The target was a GxxExxY protein from the PVC group of bacteria.

Target sequence: MKHEALSRSVIGAAMAVLNELRPGLDEKVYENAMVVELKHRGHQVDQQSRFPVYYRESQVGVLVPDLIVDGVLIADPKVVSVFNDNHVAQMVGYLAISQLEVALLLNFKHAKLEWKRIVR

Starting nanobody, numbered sequentially along the chain: QVQLQESGGGLVQAGGSLRLSCAASAAVSSFWRYGWYRQAPGKERAAAAAAYGNGATYAADSVKGRFTISRDNAKNTVYLQMNSLKPEDTAVYYCAATLISDLENVYWGQGTQVTVSS

Predicted structure:
């Protein structure tokens, strides 16, 4: 599996964050805590990187993934009841535009971390 | 082995500008993630600004809107344009890059001192 060890480290970081902070906080709090935990584990974390989107050579938009870990993996913290098709579609689109290979959806809503790994 | 050599550091007054250069021994068109880290006295080294081979950019909140990364493929050089400098920007600045062909190895320059006086 592409970037399997990194995925396990990011999931482990998310579990540590959730176990410490518990459910019930805003999504941005978990995103910021993930930056702290991932850096503690020795990762480079690029928060809110900007990826221009082009159509026929015109810039038509900007994608802003929450976190890019070690320059290769998108991590997307969520606080949602369940992951839905729109969450997955967004990550598929992010991977296609960014040319990155792996994304992780990370749900902090519940007492146990839920995740979904998407590969390009 | 990729060698990176920084230049352009020095002393500048607050509000001033500097451009750092990073000369590379490999084609800068072969870089995936490249950019500048800085280490202020008593702090850990942290990314200030970075760019990706696909045109994406990252900047720390403390430098957004003031620092711009570019590269010149013909001169094999990465640049950091620093505007509206503040005393808090005082640090040793390091050029760093990874190759498209080897994403797990980060190459580092030796650093250049930037000092911003008030």
């Amino acid at each position: 599996m592409k970037h399997e060890a990194l995925s396990r480290s990011v999931i482990g970081a998310a579990m540590a964050v959730l176990n410490e902070l518990r459910p019930g906080l805003d999504e941005k709090v978990y995103e910021n805590a993930m930056v702290v935990e991932l850096k503690h584990r020795g990762h480079q974390v690029d928060q809110q990187s900007r990826f221009p989107v082009y159509y026929r050579e015109s810039q038509v938009g900007v994608l802003v993934p929450d976190l890019i870990v070690d320059g290769v993996l998108i991590a997307d913290p969520k606080v949602v009841s369940v992951f839905n098709d729109n969450h997955v579609a967004q990550m598929v689109g992010y991977l296609a535009i960014s040319q990155l290979e792996v994304a992780l959806l990370l749900n902090f809503k519940h007492a146990k971390l839920e995740w979904k790994r998407i590969v390009r | 082995q990729v060698q990176l050599q920084e230049s352009g550091g020095g002393l500048v007054q607050a509000g001033g500008s500097l451009r750092l250069s990073c000369a590379a021994s490999a084609a800068v068109s072969s870089f995936w993630r490249y950019g500048w880290y800085r280490q202020a006295p008593g702090k850990e080294r942290a990314a200030a600004a970075a760019a990706y081979g696909n045109g994406a950019t990252y900047a720390a909140d403390s430098v957004k809107g003031r620092f711009t990364i570019s590269r010149d493929n013909a001169k094999n050089t990465v640049y950091l344009q620093m505007n509206s400098l503040k005393p808090e920007d005082t640090a040793v600045y390091y050029c760093a890059a990874t190759l498209i062909s080897d994403l797990e190895n980060v190459y580092w320059g030796q650093g250049t001192q930037v000092t911003v006086s008030s």

All structures described here were modelled, and every effect on binding came from a computed interface score rather than an experiment.

The first mutant combined R33T and T57V. In the starting design, which served as the template, Arg33 of CDR1 formed a salt bridge with target Asp46 and lay against Gln44, while Thr57 of CDR2 made a main-chain hydrogen bond with target Arg50. Predicted affinity decreased sharply, and no reliable binding mode emerged. Threonine has neither the charge nor the reach for the salt bridge, whereas valine retains the backbone groups used at position 57. The arginine was therefore the likelier loss, although the pair could not be separated.

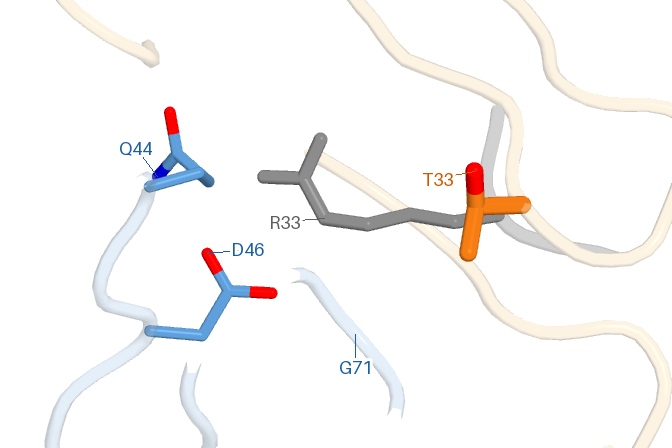
R33T overlaid on the template's pose near target Gln44, Asp46 and Gly71, with the old side chain gray, the new one orange and target residues blue. Only one of the repeated predictions is pictured each time, with dashes for its possible hydrogen bonds; the description keeps to bonds found in a majority of the models.

Y58F removed the hydroxyl from a CDR2 tyrosine that rested on target Asp46. The score was essentially unchanged, and the template was retained. Phe58 contacted both Asp46 and Gln47, suggesting that the ring did the useful work.

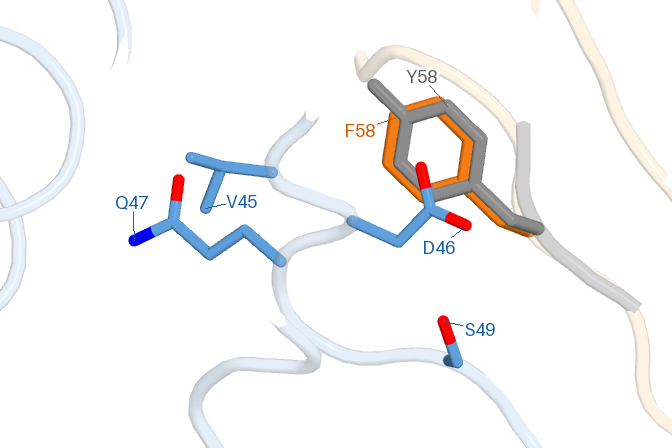
Y58F beside target Val45, Asp46, Gln47 and Ser49.

R33Y and Y52D together replaced both binder side chains that made polar bonds to target Asp46. Besides its hydrogen bond there, Tyr52 of CDR2 packed against target Ile68 and Gly71. This mutant was far inferior by the score and could not be placed with confidence. Removing a positive charge and adding a negative one near Asp46 probably turned attraction into repulsion, and aspartate would also cover little of Ile68.

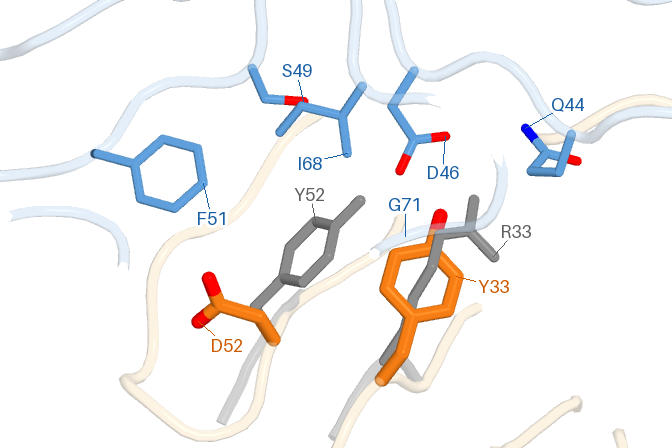
R33Y and Y52D overlaid on the template's pose near target Gln44, Asp46, Phe51, Ile68 and Gly71.

In CDR3, L103Y put an aromatic ring in place of a leucine that touched target Val72. The substitution was expected to reduce affinity, and its pose was uncertain. A broad, rigid ring may have fitted less readily beside Val72 than an aliphatic chain.

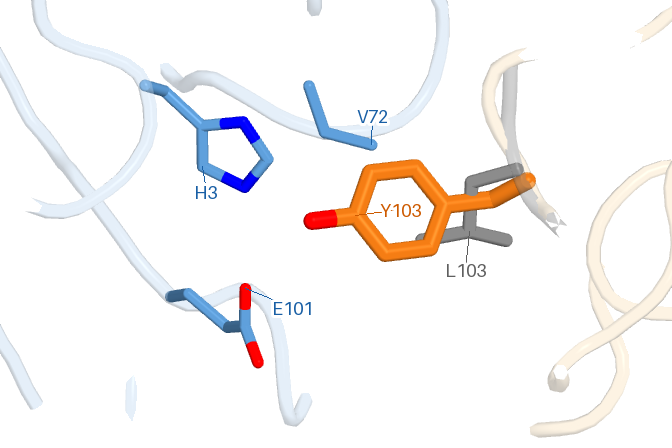
L103Y with target His3, Val72 and Glu101.

Y58T exchanged the ring lying on target Asp46 for a short, branched alcohol. A large decrease in predicted affinity followed, with no dependable model of the complex. Since phenylalanine had been tolerated, the missing aromatic surface was the probable cause.

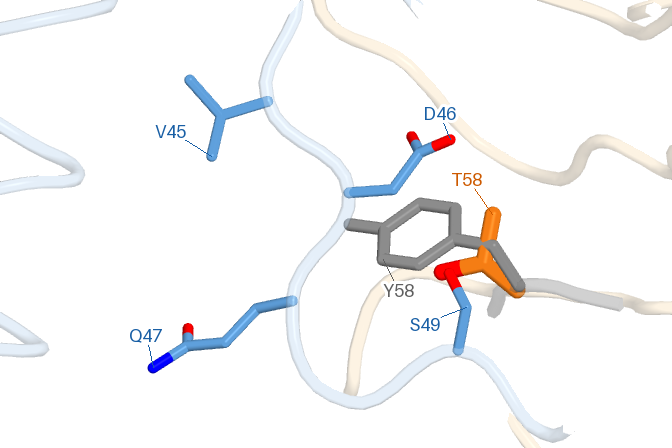
Y58T beside target Val45, Asp46, Gln47 and Ser49.

The next mutant carried W32Q and N54D. Trp32 of CDR1 had hydrogen-bonded to the backbone of target Gly71 and packed against Leu100; Asn54 of CDR2 had touched target Phe51 and bonded to the backbone of Ser98. The score was comparable to the template's, and neither substitution was kept. The nanobody was, however, modelled in a different pose, with Gln32 bonded to the backbone of target Ala5 and resting on Arg8, and Asp54 just grazing Ala5. The similar score thus described another interface and did not show that the original one could spare either residue.

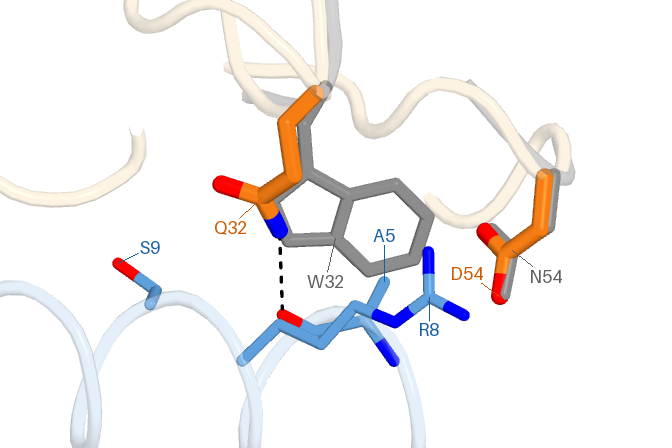
W32Q and N54D near target Ala5, Arg8 and Ser9, with the template laid onto the mutant's pose.

N54K and A56K introduced two lysines into CDR2, at positions that both contacted target Phe51. Predicted affinity decreased greatly, and the complex lacked a well-defined arrangement. Two long, charged chains may have been hard to accommodate against this nonpolar ring, though their separate effects were unknown.

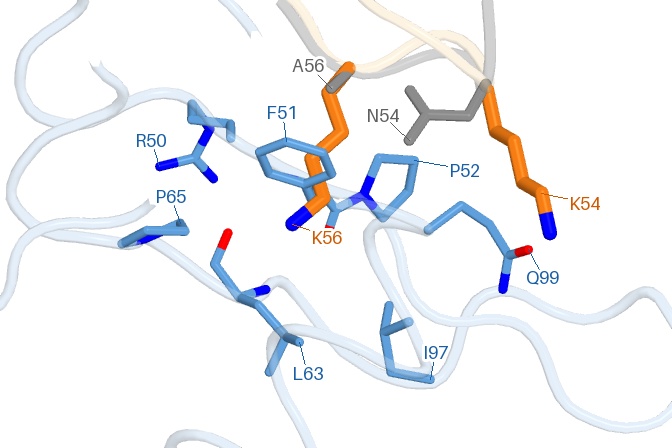
N54K and A56K overlaid on the template's pose near target Arg50, Phe51, Pro52, Ile97 and Gln99.

A56V and T57Y enlarged two adjacent binder residues, the alanine on target Phe51 and the threonine whose backbone paired with target Arg50. By the score this mutant was markedly inferior, and it yielded no trustworthy pose. Main-chain hydrogen bonding requires a close approach, which extra bulk at either position could have prevented.

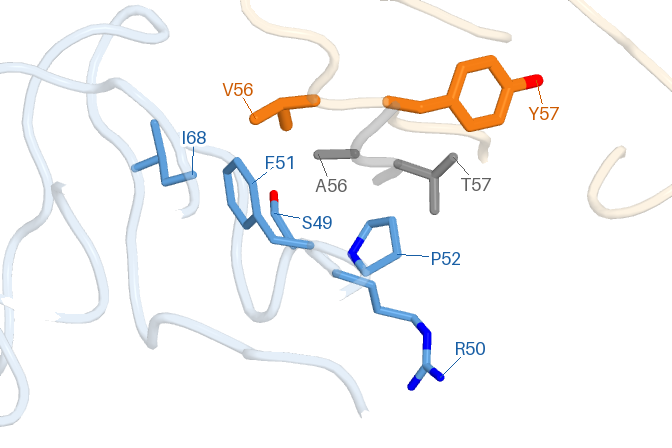
A56V and T57Y with target Ser49, Arg50, Phe51, Pro52 and Ile68.

Y58W placed a larger ring system where tyrosine lay on target Asp46. Predicted affinity stayed about level, so the template stood. Trp58 kept the Asp46 contact. With three aromatic residues performing alike and threonine far behind, the position appeared to need a flat face more than any particular ring.

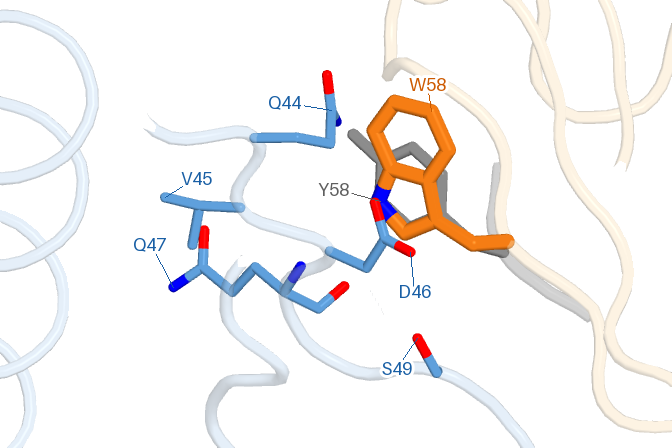
Y58W beside target Gln44, Val45, Asp46, Gln47 and Ser49.

G55N was paired with L103M. Gly55 of CDR2 only brushed target Pro52, and Leu103 sat against target Val72. Predicted affinity increased, and this mutant became the template. Asn55 likewise made only marginal contact with Pro52 and Met103 remained on Val72, but the binder's Tyr52 gained a contact with target Phi51's ring. A flexible methionine or a subtly reshaped CDR2 may have let the surfaces settle together; neither substitution could be credited alone.

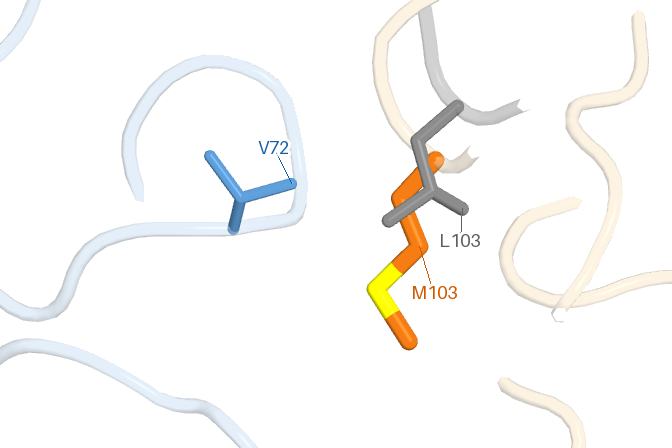
L103M against target Val72.

On this template, Y52W replaced a tyrosine that hydrogen-bonded to target Asp46 and packed among Asp46, Phe51, Ile68 and Gly71. It was expected to reduce affinity severely, and no convincing pose was found. Unlike position 58, this site did not accept an exchange of aromatic residues. The indole was probably too wide, and it could not put a hydrogen-bond donor where the hydroxyl had been.

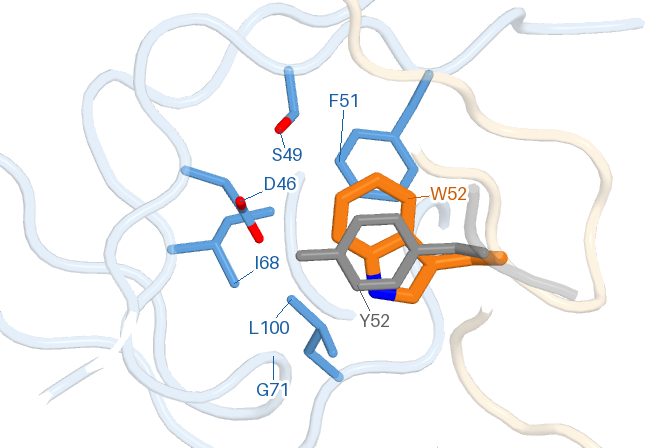
Y52W among target Asp46, Ser49, Phe51, Ile68, Gly71 and Leu100.

N54T was then combined with Y58F. In the current template Asn54 had no persistent contact with the target, and Tyr58 rested on target Asp46 and Gln47. The mutant proved far inferior by the score, with its placement unresolved. The earlier neutrality of Y58F cast suspicion on N54T, although that comparison had used a different template. Lost contacts offered little explanation; asparagine may have supported a loop conformation that β-branched threonine disfavors.

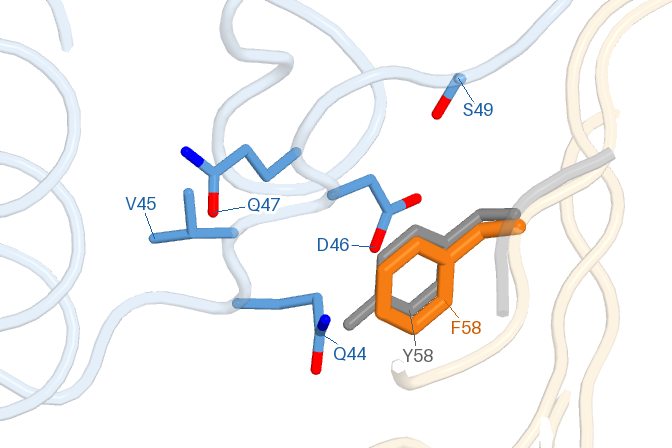
Y58F overlaid on the template's pose near target Gln44, Val45, Asp46, Gln47 and Ser49.

A56V, now on its own, added two methyl groups to the alanine facing target Phe51. Predicted affinity decreased steeply, and the binding mode became uncertain. Valine alone was thus enough to do harm, consistent with both earlier mutants that enlarged this residue. The space beside Phe51 seemed to admit little more than alanine's single methyl.

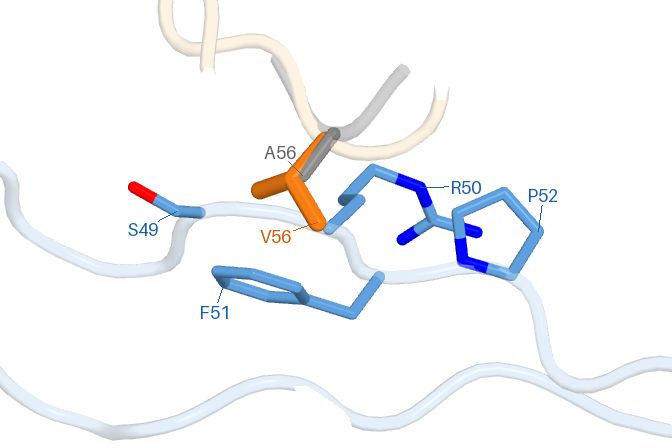
A56V overlaid on the template's pose near target Ser49, Arg50, Phe51 and Pro52.

Another mutant joined N54I with E104N. Asn54 lacked a stable partner on the target, whereas Glu104 of CDR3 hydrogen-bonded to target His3. Together the substitutions were expected to reduce affinity greatly, and they gave no credible pose. The shorter, neutral Asn104 may have failed to reach His3, or the branched Ile54 may have strained CDR2. The result did not distinguish these possibilities.

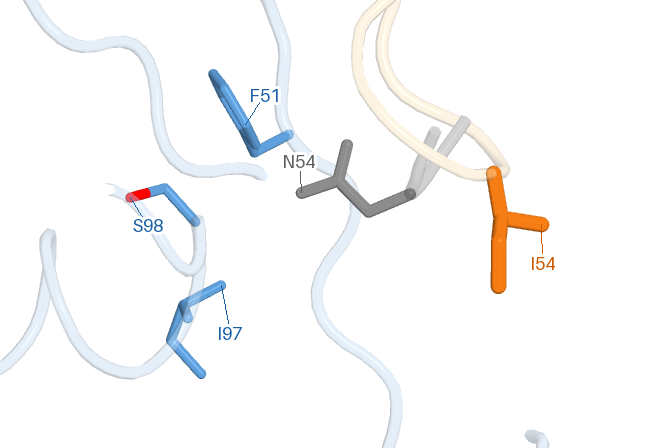
N54I overlaid on the template's pose near target Phe51, Ile97 and Ser98.

M103R put a long, positively charged side chain in place of the methionine on target Val72. Predicted affinity increased substantially, and the mutant was adopted as the template. Arg103 preserved the Val72 contact, extended along target Glu101 and hydrogen-bonded to the backbone of Gln99. Its flexible hydrocarbon stem apparently served as leucine and methionine had, while its tip reached polar partners that the rigid tyrosine may have been unable to exploit. The acidic Glu101 may also have offset the repulsion from nearby target Arg120.

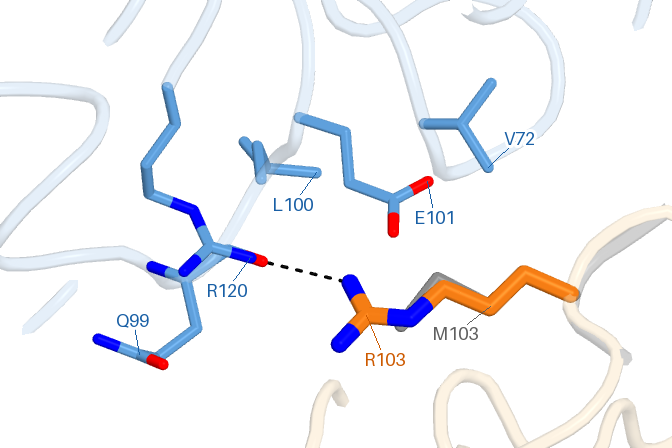
M103R with target Val72, Gln99, Leu100, Glu101 and Arg120.

R33Y was made singly on the new template, replacing the arginine that lay on target Gln44 and paired with Asp46. By the score it was greatly inferior, and it had no reliable pose. Tyrosine offers bulk and a hydrogen-bond donor but no positive charge. This result, together with the two double mutants lacking Arg33, pointed to the salt bridge as an anchor.

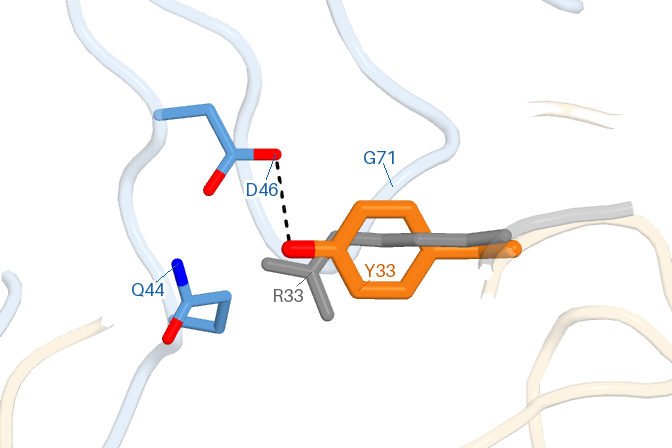
R33Y near target Gln44, Asp46 and Gly71.

Y52M substituted a flexible, nonpolar chain for the tyrosine that bonded to target Asp46 and contacted Phe51, Ile68 and Gly71. The computed affinity suffered a large decrease, and the complex could not be modelled with confidence. Hydrophobicity alone was evidently insufficient. Methionine, tryptophan and aspartate all lack a hydroxyl at the end of a flat ring, the combination that probably suited this site.

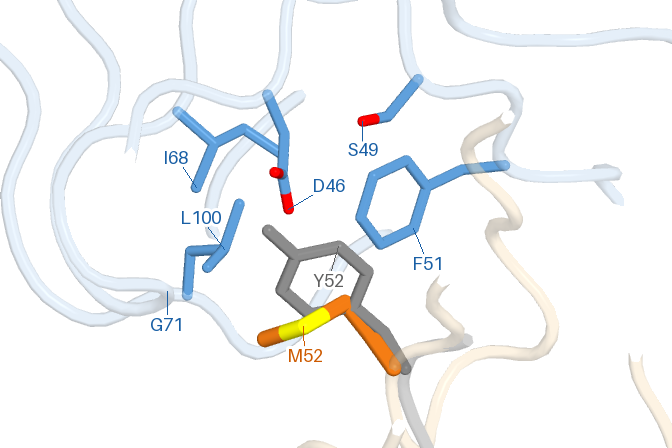
Y52M overlaid on the template's pose near target Asp46, Ser49, Phe51, Ile68, Gly71 and Leu100.

The best design was the template carrying G55N and, by way of methionine, L103R. It was far superior to the starting nanobody by the score, although its modelled interface was only moderately confident. In that model, Asn55 packed against target Pro52.

Final sequence: QVQLQESGGGLVQAGGSLRLSCAASAAVSSFWRYGWYRQAPGKERAAAAAAYGNNATYAADSVKGRFTISRDNAKNTVYLQMNSLKPEDTAVYYCAATLISDRENVYWGQGTQVTVSS

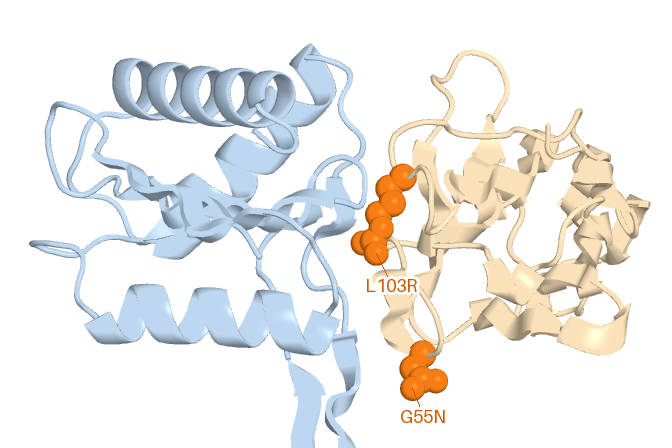
The final complex, with the target pale blue, the binder pale orange and the side chains that differ from the start shown as orange spheres.

The predictions favored a binder built around target Asp46, with arginine at position 33 for the salt bridge, tyrosine at 52 for the hydrogen bond and nonpolar packing, and an aromatic ring at 58. Beside target Phe51 they favored a small alanine at 56, next to the main-chain bond between position 57 and target Arg50. The clearest predicted gain came from arginine at 103, spanning target Val72 and the polar surface at Gln99 and Glu101. The binder's Trp32, Tyr37 and Glu104 completed the interface with hydrogen bonds to target Gly71, Gln44 and His3, respectively, though none was tested alone.

The predictions disfavored removing the charge at 33, replacing Tyr52, enlarging Ala56, losing the ring at 58 or introducing tyrosine at 103. Changes to Asn54 also warranted caution, since each mutant containing one either scored far lower or adopted another pose, although all carried a second substitution.